Side-chain preferences of a minibinder against FlgN

The surface covered by the binder is a largely helical one, formed by two stretches that lie far apart in sequence and by their adjoining loops. It belongs to the flagellar biosynthesis protein FlgN from Cellvibrionaceae. All structures and binding effects described here are computed, and none is measured.

The target sequence is: MSSVHVSAQAVRQLIEQDILVAQQLTKLLEQEHQVLQSRDSEQLNRIVAEKQHCMARLEGSAKQRGGWISFLAERTGMAPKDCWLRLLEELKDPALLPLWEEFQLKLNGCKEHNDVNGKIISRGQKTLKQLLGLLRGQSIDTPRLYNASGDAHRQSASHTVIKA

The starting design, a minibinder of 75 residues, is: MSIEERIRSAKTREEKIAAAAEGLASLIREEAGDSRESRIWFLYYYFFGASIYGDDPDVKEMFRRALRILEEDDQ

Computed backbone of the complex, before any changes:
């Protein structure tokens, strides 16, 4: 589109800022690993909030790109999925495509890492529930010999303070 | 012998916790593969998920023992 309403400089700055946000997100994922070792829930909550802030910035950037894509799609009749790369080509800045590819690589790494972390946490919760039930469930219907530790209500007491 | 059978057949709380910790380490080895670092990563993510149990002494001891087992796998 010869009459684009966005400059190559504006698009370049957006992609460069996205790369910096993705780099920050990578550092937060590394810090998350170390905070998990310390079991510091407050520190982990802060890291989660910072990750969410990074994600919000990337979502805002995607919304901006979506606006440029929609404008081009309406003027050309092209499918929106084809418009972004066409826009980068039409701006005739040879740095844009390499920057976009760099961002996509970094973003995909962050998405994979974050998704893996969530799946591991969920599986761990299921596994611990099963193991704890085995450890304790046999004592409910058995003689007090297994409950000789002085905890007559071990099932209930073991789960009294649990936060979601 | 399965993890479940080992825990059920243990006669004392101490033996049950030890069997549970060995079971946890074994499940992490299976999921994370042969890398010691990967297995310790998985244990730490499991530990974060355990925060819903607060200061539960059985959970704390199970994790302490499992960590020691996985740290010693290369020895």
């Amino acid at each position: 589109m010869s009459s684009v309403h966005v400059s190559a400089q504006a698009v370049r700055q957006l992609i460069e800022q996205d790369i910096l946000v993705a780099q920050q997100l990578t550092k937060l994922l590394e810090q998350e690993h170390q905070v998990l070792q310390s079991r510091d829930s407050e520190q982990l909550n802060r890291i989660v909030a910072e990750k969410q802030h990074c994600m919000a910035r990337l979502e805002g950037s995607a919304k901006q790109r979506g606006g440029w894509i929609s404008f081009l799609a309406e003027r050309t009749g092209m499918a929106p999925k084809d418009c972004w790369l066409r826009l980068l080509e039409e701006l005739k800045d040879p740095a844009l495509l390499p920057l976009w590819e760099e961002f996509q690589l970094k973003l995909n790494g962050c998405k994979e890492h974050n998704d893996v972390n969530g799946k591991i946490i969920s599986r761990g919760q299921k596994t611990l529930k099963q193991l704890l039930g085995l450890l304790r469930g046999q004592s409910i219907d058995t003689p007090r010999l297994y409950n000789a530790s002085g905890d007559a209500h071990r099932q209930s007491a073991s789960h009294t303070v649990i936060k979601a | 012998m399965s993890i479940e059978e080992r825990i059920r057949s243990a006669k004392t709380r101490e033996e049950k916790i030890a069997a549970a910790a060995e079971g946890l380490a074994s499940l992490i080895r299976e999921e994370a593969g042969d890398s010691r670092e990967s297995r310790i990563w998985f244990l730490y993510y499991y530990f974060f998920g355990a925060s819903i149990y607060g200061d539960d002494p059985d959970v704390k001891e199970m994790f302490r023992r499992a960590l020691r087992i996985l740290e010693e796998d290369d020895q």

Each step modifies the parent sequence, meaning the best design so far, and is judged against it. Residues of FlgN are marked as the target's; all others are the binder's.

In the first step, Leu27 to Ala leaves the design a stronger predicted binder. The starting design cannot be placed reliably on FlgN, whereas the variant can, with Ala27 in helix 2 just grazing target Thr127. A smaller side chain may let the helices approach more closely, although there are no earlier contacts to compare. The variant becomes the parent sequence.

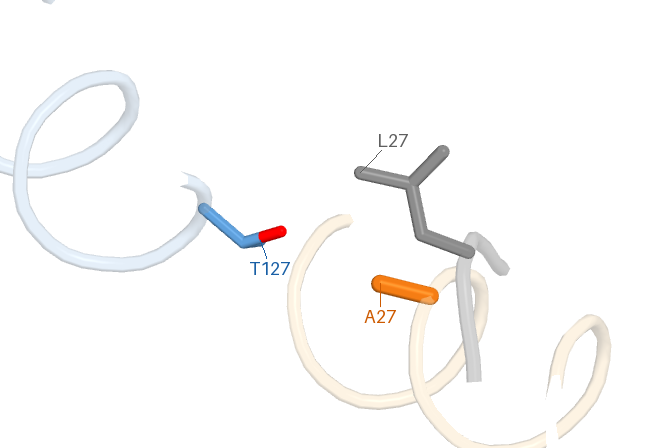
Leu27 to Ala beside target Thr127, with the old side chain in gray, the new one in orange and the target in blue. These views use one predicted model apiece and draw its polar contacts as dashes; the text counts only contacts that most of the models share.

The second step pairs Glu4 to Asn with Tyr53 to Glu, and the computed verdict is strongly destabilizing for binding. In the parent, Glu4 in helix 1 rests against target Leu134, and the loop residue Tyr53 against target Leu128 and Leu132. The variant has no dependable placement. Putting a carboxylate where an aromatic ring meets leucines is plausibly costly, but the two changes cannot be separated, and both are dropped.

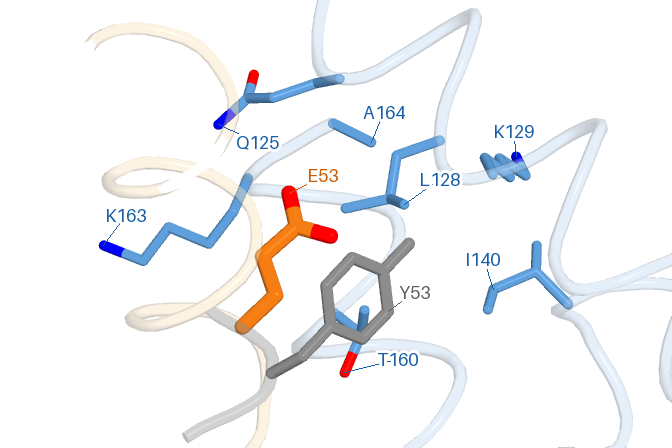
Tyr53 to Glu, laid onto the parent's pose, near target Gln125, Leu128 and Lys129.

By the model's reckoning, the variant combining Trp41 to Phe, Phe48 to Leu and Gly49 to Asn, all in helix 3, binds more strongly than the parent sequence. The binder shifts on the surface. Trp41 packs against and hydrogen bonds to target His33, whereas Phe41 settles among target Leu36, Arg39, Asp40, Ser41 and Leu44. Leu48 retains target Leu44 and Val48 and exchanges target Ile121 for Asn45, while position 49 loses a backbone hydrogen bond to target Gln125. Elsewhere, Glu31 gains contacts with target Ile121 and Gly124, and packing on target Leu131 and Leu135 loosens. The seating of Phe41 is an attractive explanation, but credit belongs to the group, and all three changes are carried forward.

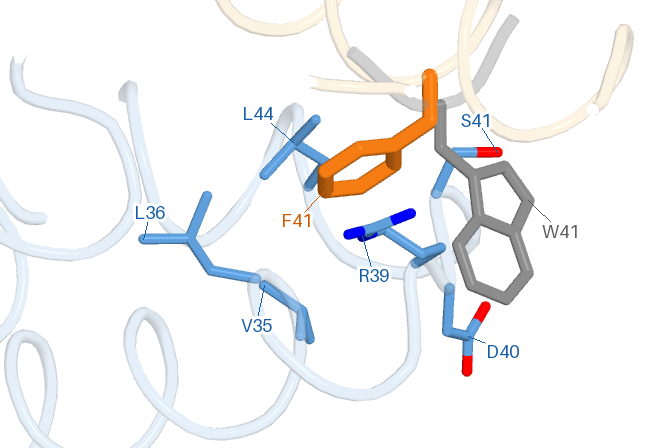
Trp41 to Phe, with the old binder laid onto the new pose, among target Leu36, Arg39 and Leu44.

Phe41 to Ile leaves the design a far weaker predicted binder. The ring's contacts, from target Leu36 to Leu44, give way to a complex that the model cannot define. Since isoleucine is also hydrophobic, the site probably needs the reach and flat shape of a phenyl ring. Phe41 stays.

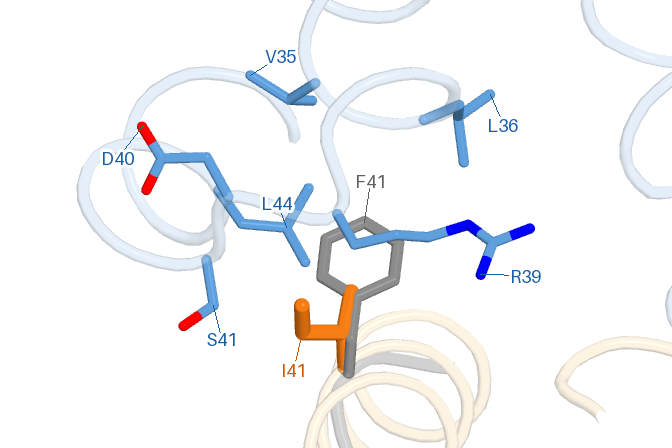
Phe41 to Ile, laid onto the parent's pose, among target Leu36, Arg39 and Leu44.

For Leu24 to Ile with Leu48 to Thr, the prediction is a large destabilization of binding. In the parent, Leu24 in helix 2 only brushes target Leu131, while Leu48 lies against target Leu44, Asn45 and Val48. No reliable pose survives. A short, polar threonine may cover that mostly nonpolar patch poorly, though this step alone cannot assign the loss. Neither change is kept.

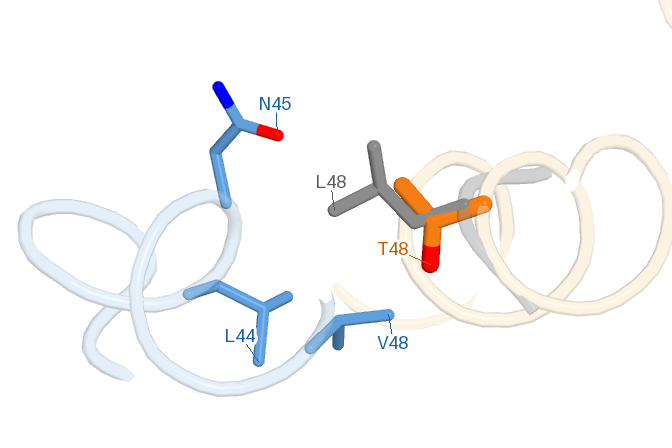
Leu48 to Thr, laid onto the parent's pose, facing target Leu44, Asn45 and Val48.

As the model reckons it, Arg8 to Lys with Phe41 to Gln gives a much weaker binder than the parent sequence. Arg8 in helix 1 had leaned on target Leu134, and Phe41 had filled the site beside target Leu36 and Leu44; the variant's position is uncertain. A flexible amide is probably a poor substitute for the ring, in keeping with the sensitivity already seen at position 41. The parent is retained.

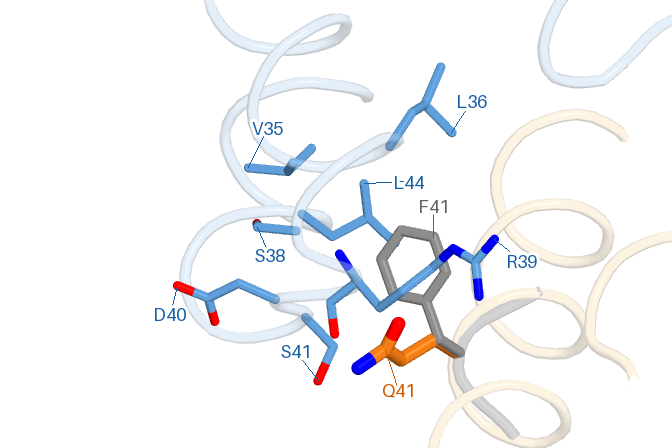
Phe41 to Gln, laid onto the parent's pose, among target Leu36, Arg39 and Leu44.

Arg8 to Lys with Leu24 to Ile leaves the design an about equally good binder in the prediction. Lys8 lets go of target Leu134, while Ile24 picks up packing against target Leu128. The parent stands, but tolerance of this pair suggests that Thr48 and Gln41 account for the losses in the two preceding steps.

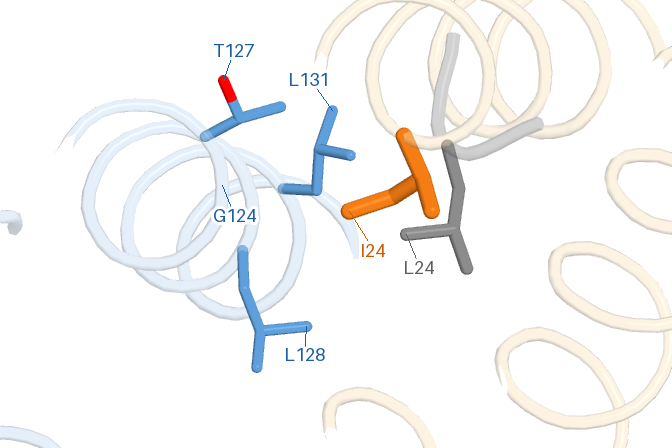
Leu24 to Ile near target Thr127, Leu128 and Leu131.

The eighth step changes Tyr44 to Lys and Ile52 to Glu, and is computed to stabilize binding. Tyr44 in helix 3 simply packs against target Ser41 and Leu44. Lys44 still lies on target Leu44, but adds hydrogen bonds to the backbone of target Ser41 and to target Asn45, as suits a hydrocarbon stem with an amino tip. In the loop, Glu52 gives up the isoleucine's contact with target Gln52 and only skims target Arg144. The new hydrogen bonds may outweigh those lost elsewhere, by Glu31 and Tyr53, though neither change is isolated. Both enter the parent sequence.

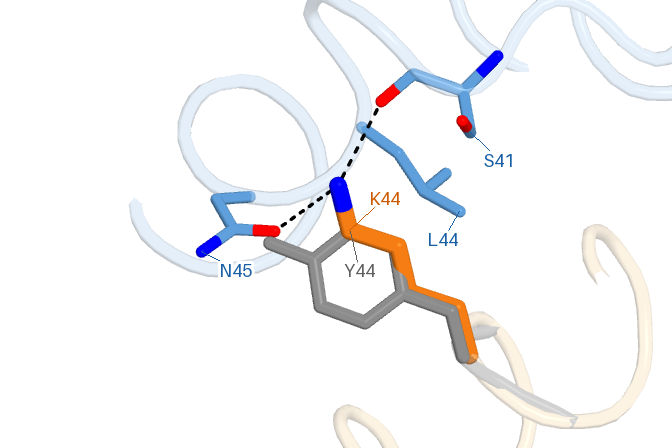
Tyr44 to Lys beside target Ser41, Leu44 and Asn45.

By the model's estimate, the Met62 to Ile variant binds far more weakly than the parent sequence. Met62 in helix 4 packs against target Leu135, whereas Ile62 scarcely reaches target Leu132 and Leu135. Asp58 also loses target Leu135, and Tyr46 loses target Leu128. A long, unbranched side chain seems to fit this row of leucines better than a shorter, branched one, and methionine remains.

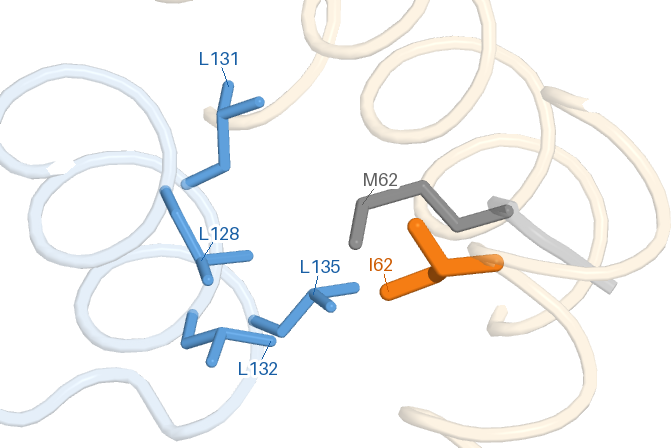
Met62 to Ile facing target Leu128, Leu131, Leu132 and Leu135.

Together, Glu31 to Leu, Ser38 to Glu and Glu52 to Ile leave a much weaker predicted binder. Leu31 in helix 2 loses the glutamate's light contacts around target Ile121. Glu38 in helix 3 replaces a hydrogen bond to target Arg39 with a salt bridge, and Ile52 packs against target Gln52 and Met55. These apparently useful contacts do not explain so large a loss. The set is discarded.

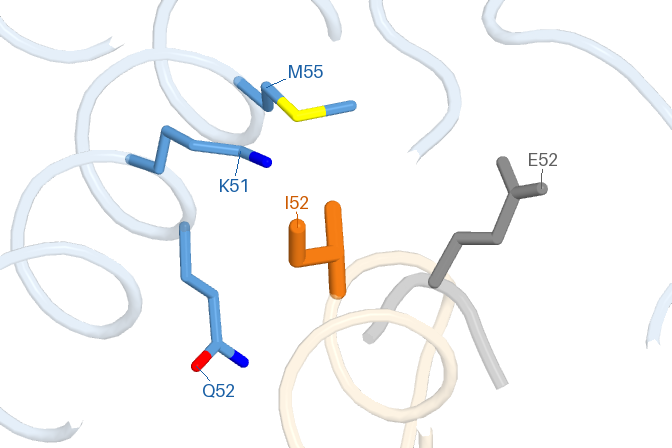
Glu52 to Ile, with the old binder laid onto the new pose, near target Lys51, Gln52 and Met55.

The modelled verdict on Leu24 to Phe is destabilizing for binding. Leucine makes only glancing contact with target Leu128 and Leu131, and phenylalanine packs against both. More contact is therefore no guarantee of improvement; the larger ring may crowd the helices, although the contacts do not show this. Leu24 is kept.

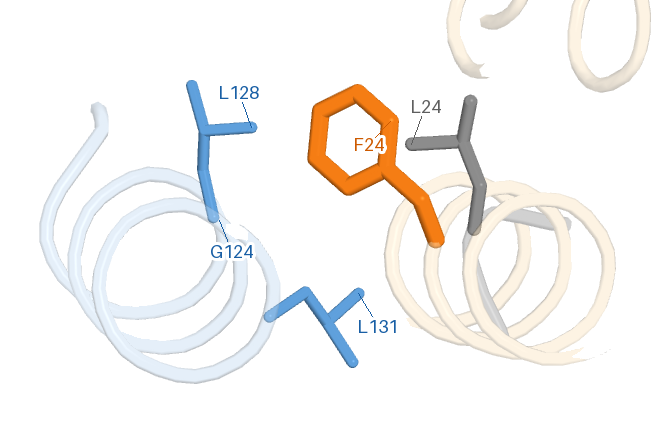
Leu24 to Phe near target Gly124, Leu128 and Leu131.

In the model's judgement, Glu4 to Pro with Ser51 to Gly makes a stronger binder than the parent sequence. Pro4 stays against target Leu134 but lacks the glutamate's hydrogen bond to target Gln130, and Gly51 gives up the serine's bond to target Gln52. The gain is not evident from the contacts. Proline may suit the beginning of helix 1, or glycine may ease the turn after helix 3. Both are carried forward.

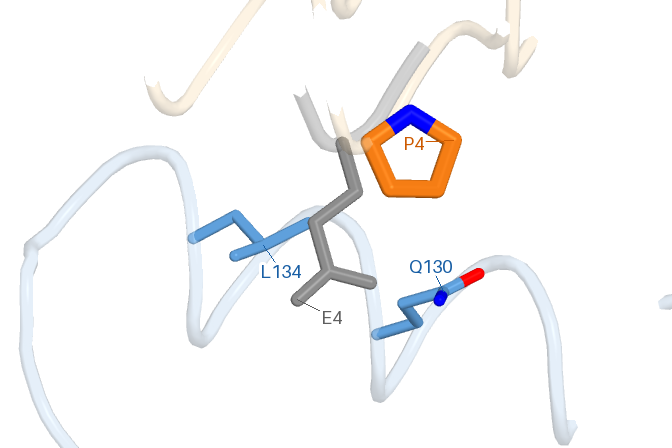
Glu4 to Pro beside target Gln130 and Leu134.

Ser38 to Asn, Tyr46 to Thr and Met62 to Ile leave the design a far weaker binder by computation. Asn38 keeps the hydrogen bond to target Arg39 without the packing, Thr46 in helix 3 loses target Leu128 while gaining a backbone hydrogen bond to target Gln125, and Ile62 again hardly meets target Leu135. Ile62 was damaging alone, so little can be concluded about its companions. None is adopted.

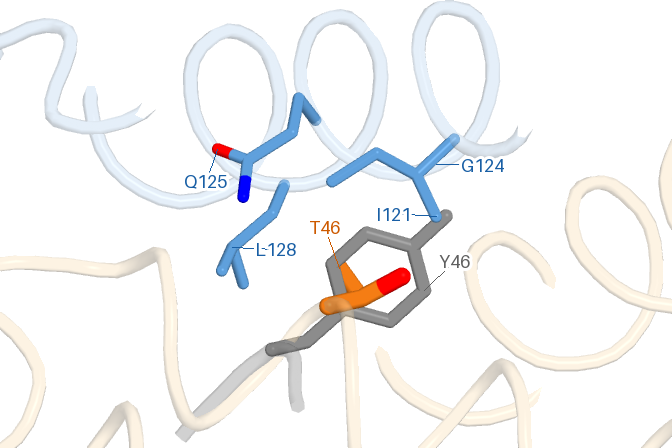
Tyr46 to Thr near target Ile121, Gly124, Gln125 and Leu128.

The next step, Ser38 to Asn with Phe42 to Val, is predicted to destabilize binding. Both parent residues lie in helix 3 and contact target Arg39. Asn38 now packs there without a hydrogen bond, and Val42 meets target Ile121 instead. A looser hold on the arginine may be responsible, despite new contacts from Glu31. The parent is unchanged.

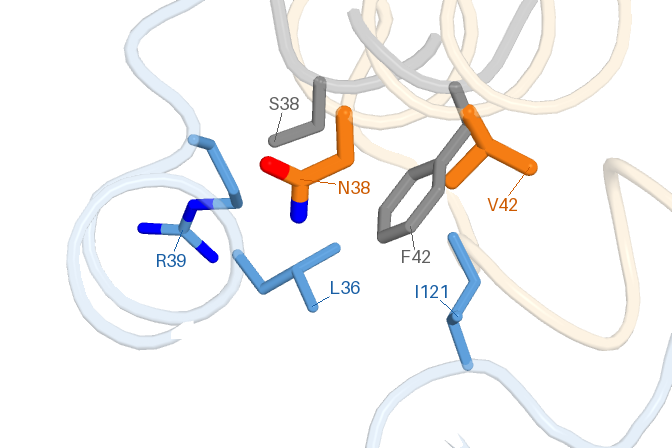
Phe42 to Val and Ser38 to Asn near target Leu36, Arg39 and Ile121.

By the model's reckoning, the variant with Leu24 to Phe, Glu31 to Ser and Ser35 to Asp binds much more weakly than the parent sequence. Phe24 again packs against target Leu128 and Leu131, while Tyr46 leaves target Leu128 for target Ile121 and Gln125. Position 31 remains in slight contact, and loop position 35 has no lasting partner in either form. The loss is greater than with Phe24 alone on an earlier parent, so the other changes may contribute. All are set aside.

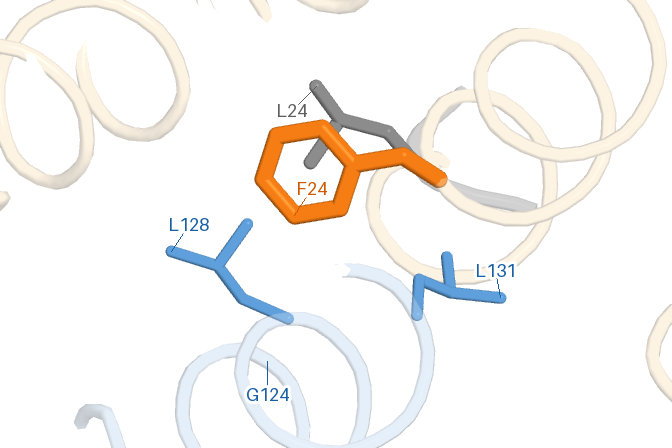
Leu24 to Phe in the triple variant, near target Gly124, Leu128 and Leu131.

Glu52 to Lys leaves the design about as good a predicted binder as before. In the current parent, Glu52 forms a salt bridge with target Arg154, while Lys52 finds no stable partner. That a charge reversal matters so little suggests that this bridge between loops contributes little. Glu52 is retained.

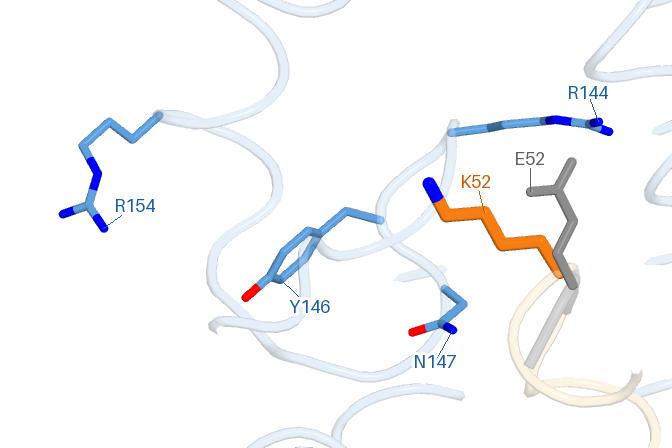
Glu52 to Lys near target Arg144 and Arg154.

The best design is thus the product of the twelfth step, predicted to bind far better than the start and with a confidently modelled interface. It carries Pro4, Ala27, Phe41, Lys44, Leu48, Asn49, Gly51 and Glu52.

Its sequence is: MSIPERIRSAKTREEKIAAAAEGLASAIREEAGDSRESRIFFLKYYFLNAGEYGDDPDVKEMFRRALRILEEDDQ

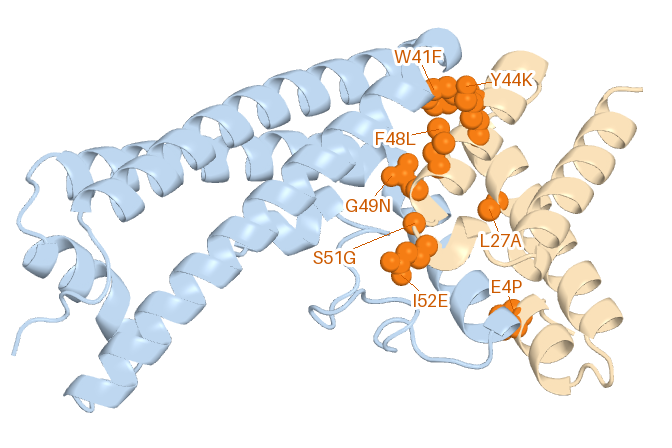
The final complex, with the target in pale blue, the binder in pale orange and side chains that differ from the start as orange spheres.

The predictions favor an interface built around helix 3. The clearest preference is for phenylalanine at position 41, beside target Leu36 and Leu44. Evidence from combined changes supports leucine at 48 against target Val48, lysine at 44 bonding to target Ser41 and Asn45, and serine at 38 with phenylalanine at 42 on target Arg39. Tyr45, never varied, spans both target stretches by contacting target Leu36 and Ile121.

Along the target helix from Thr127 to Leu135, the predictions favor a small alanine at binder position 27, an aliphatic residue at 24 and a flexible methionine at 62, with Tyr46 covering target Leu128. They disfavor isoleucine at 41 or 62, phenylalanine at 24 and, less directly, polar replacements at 41 and 48, while either charge is tolerated at 52. On this surface, a side chain of suitable shape appears to count for more than an added contact or salt bridge.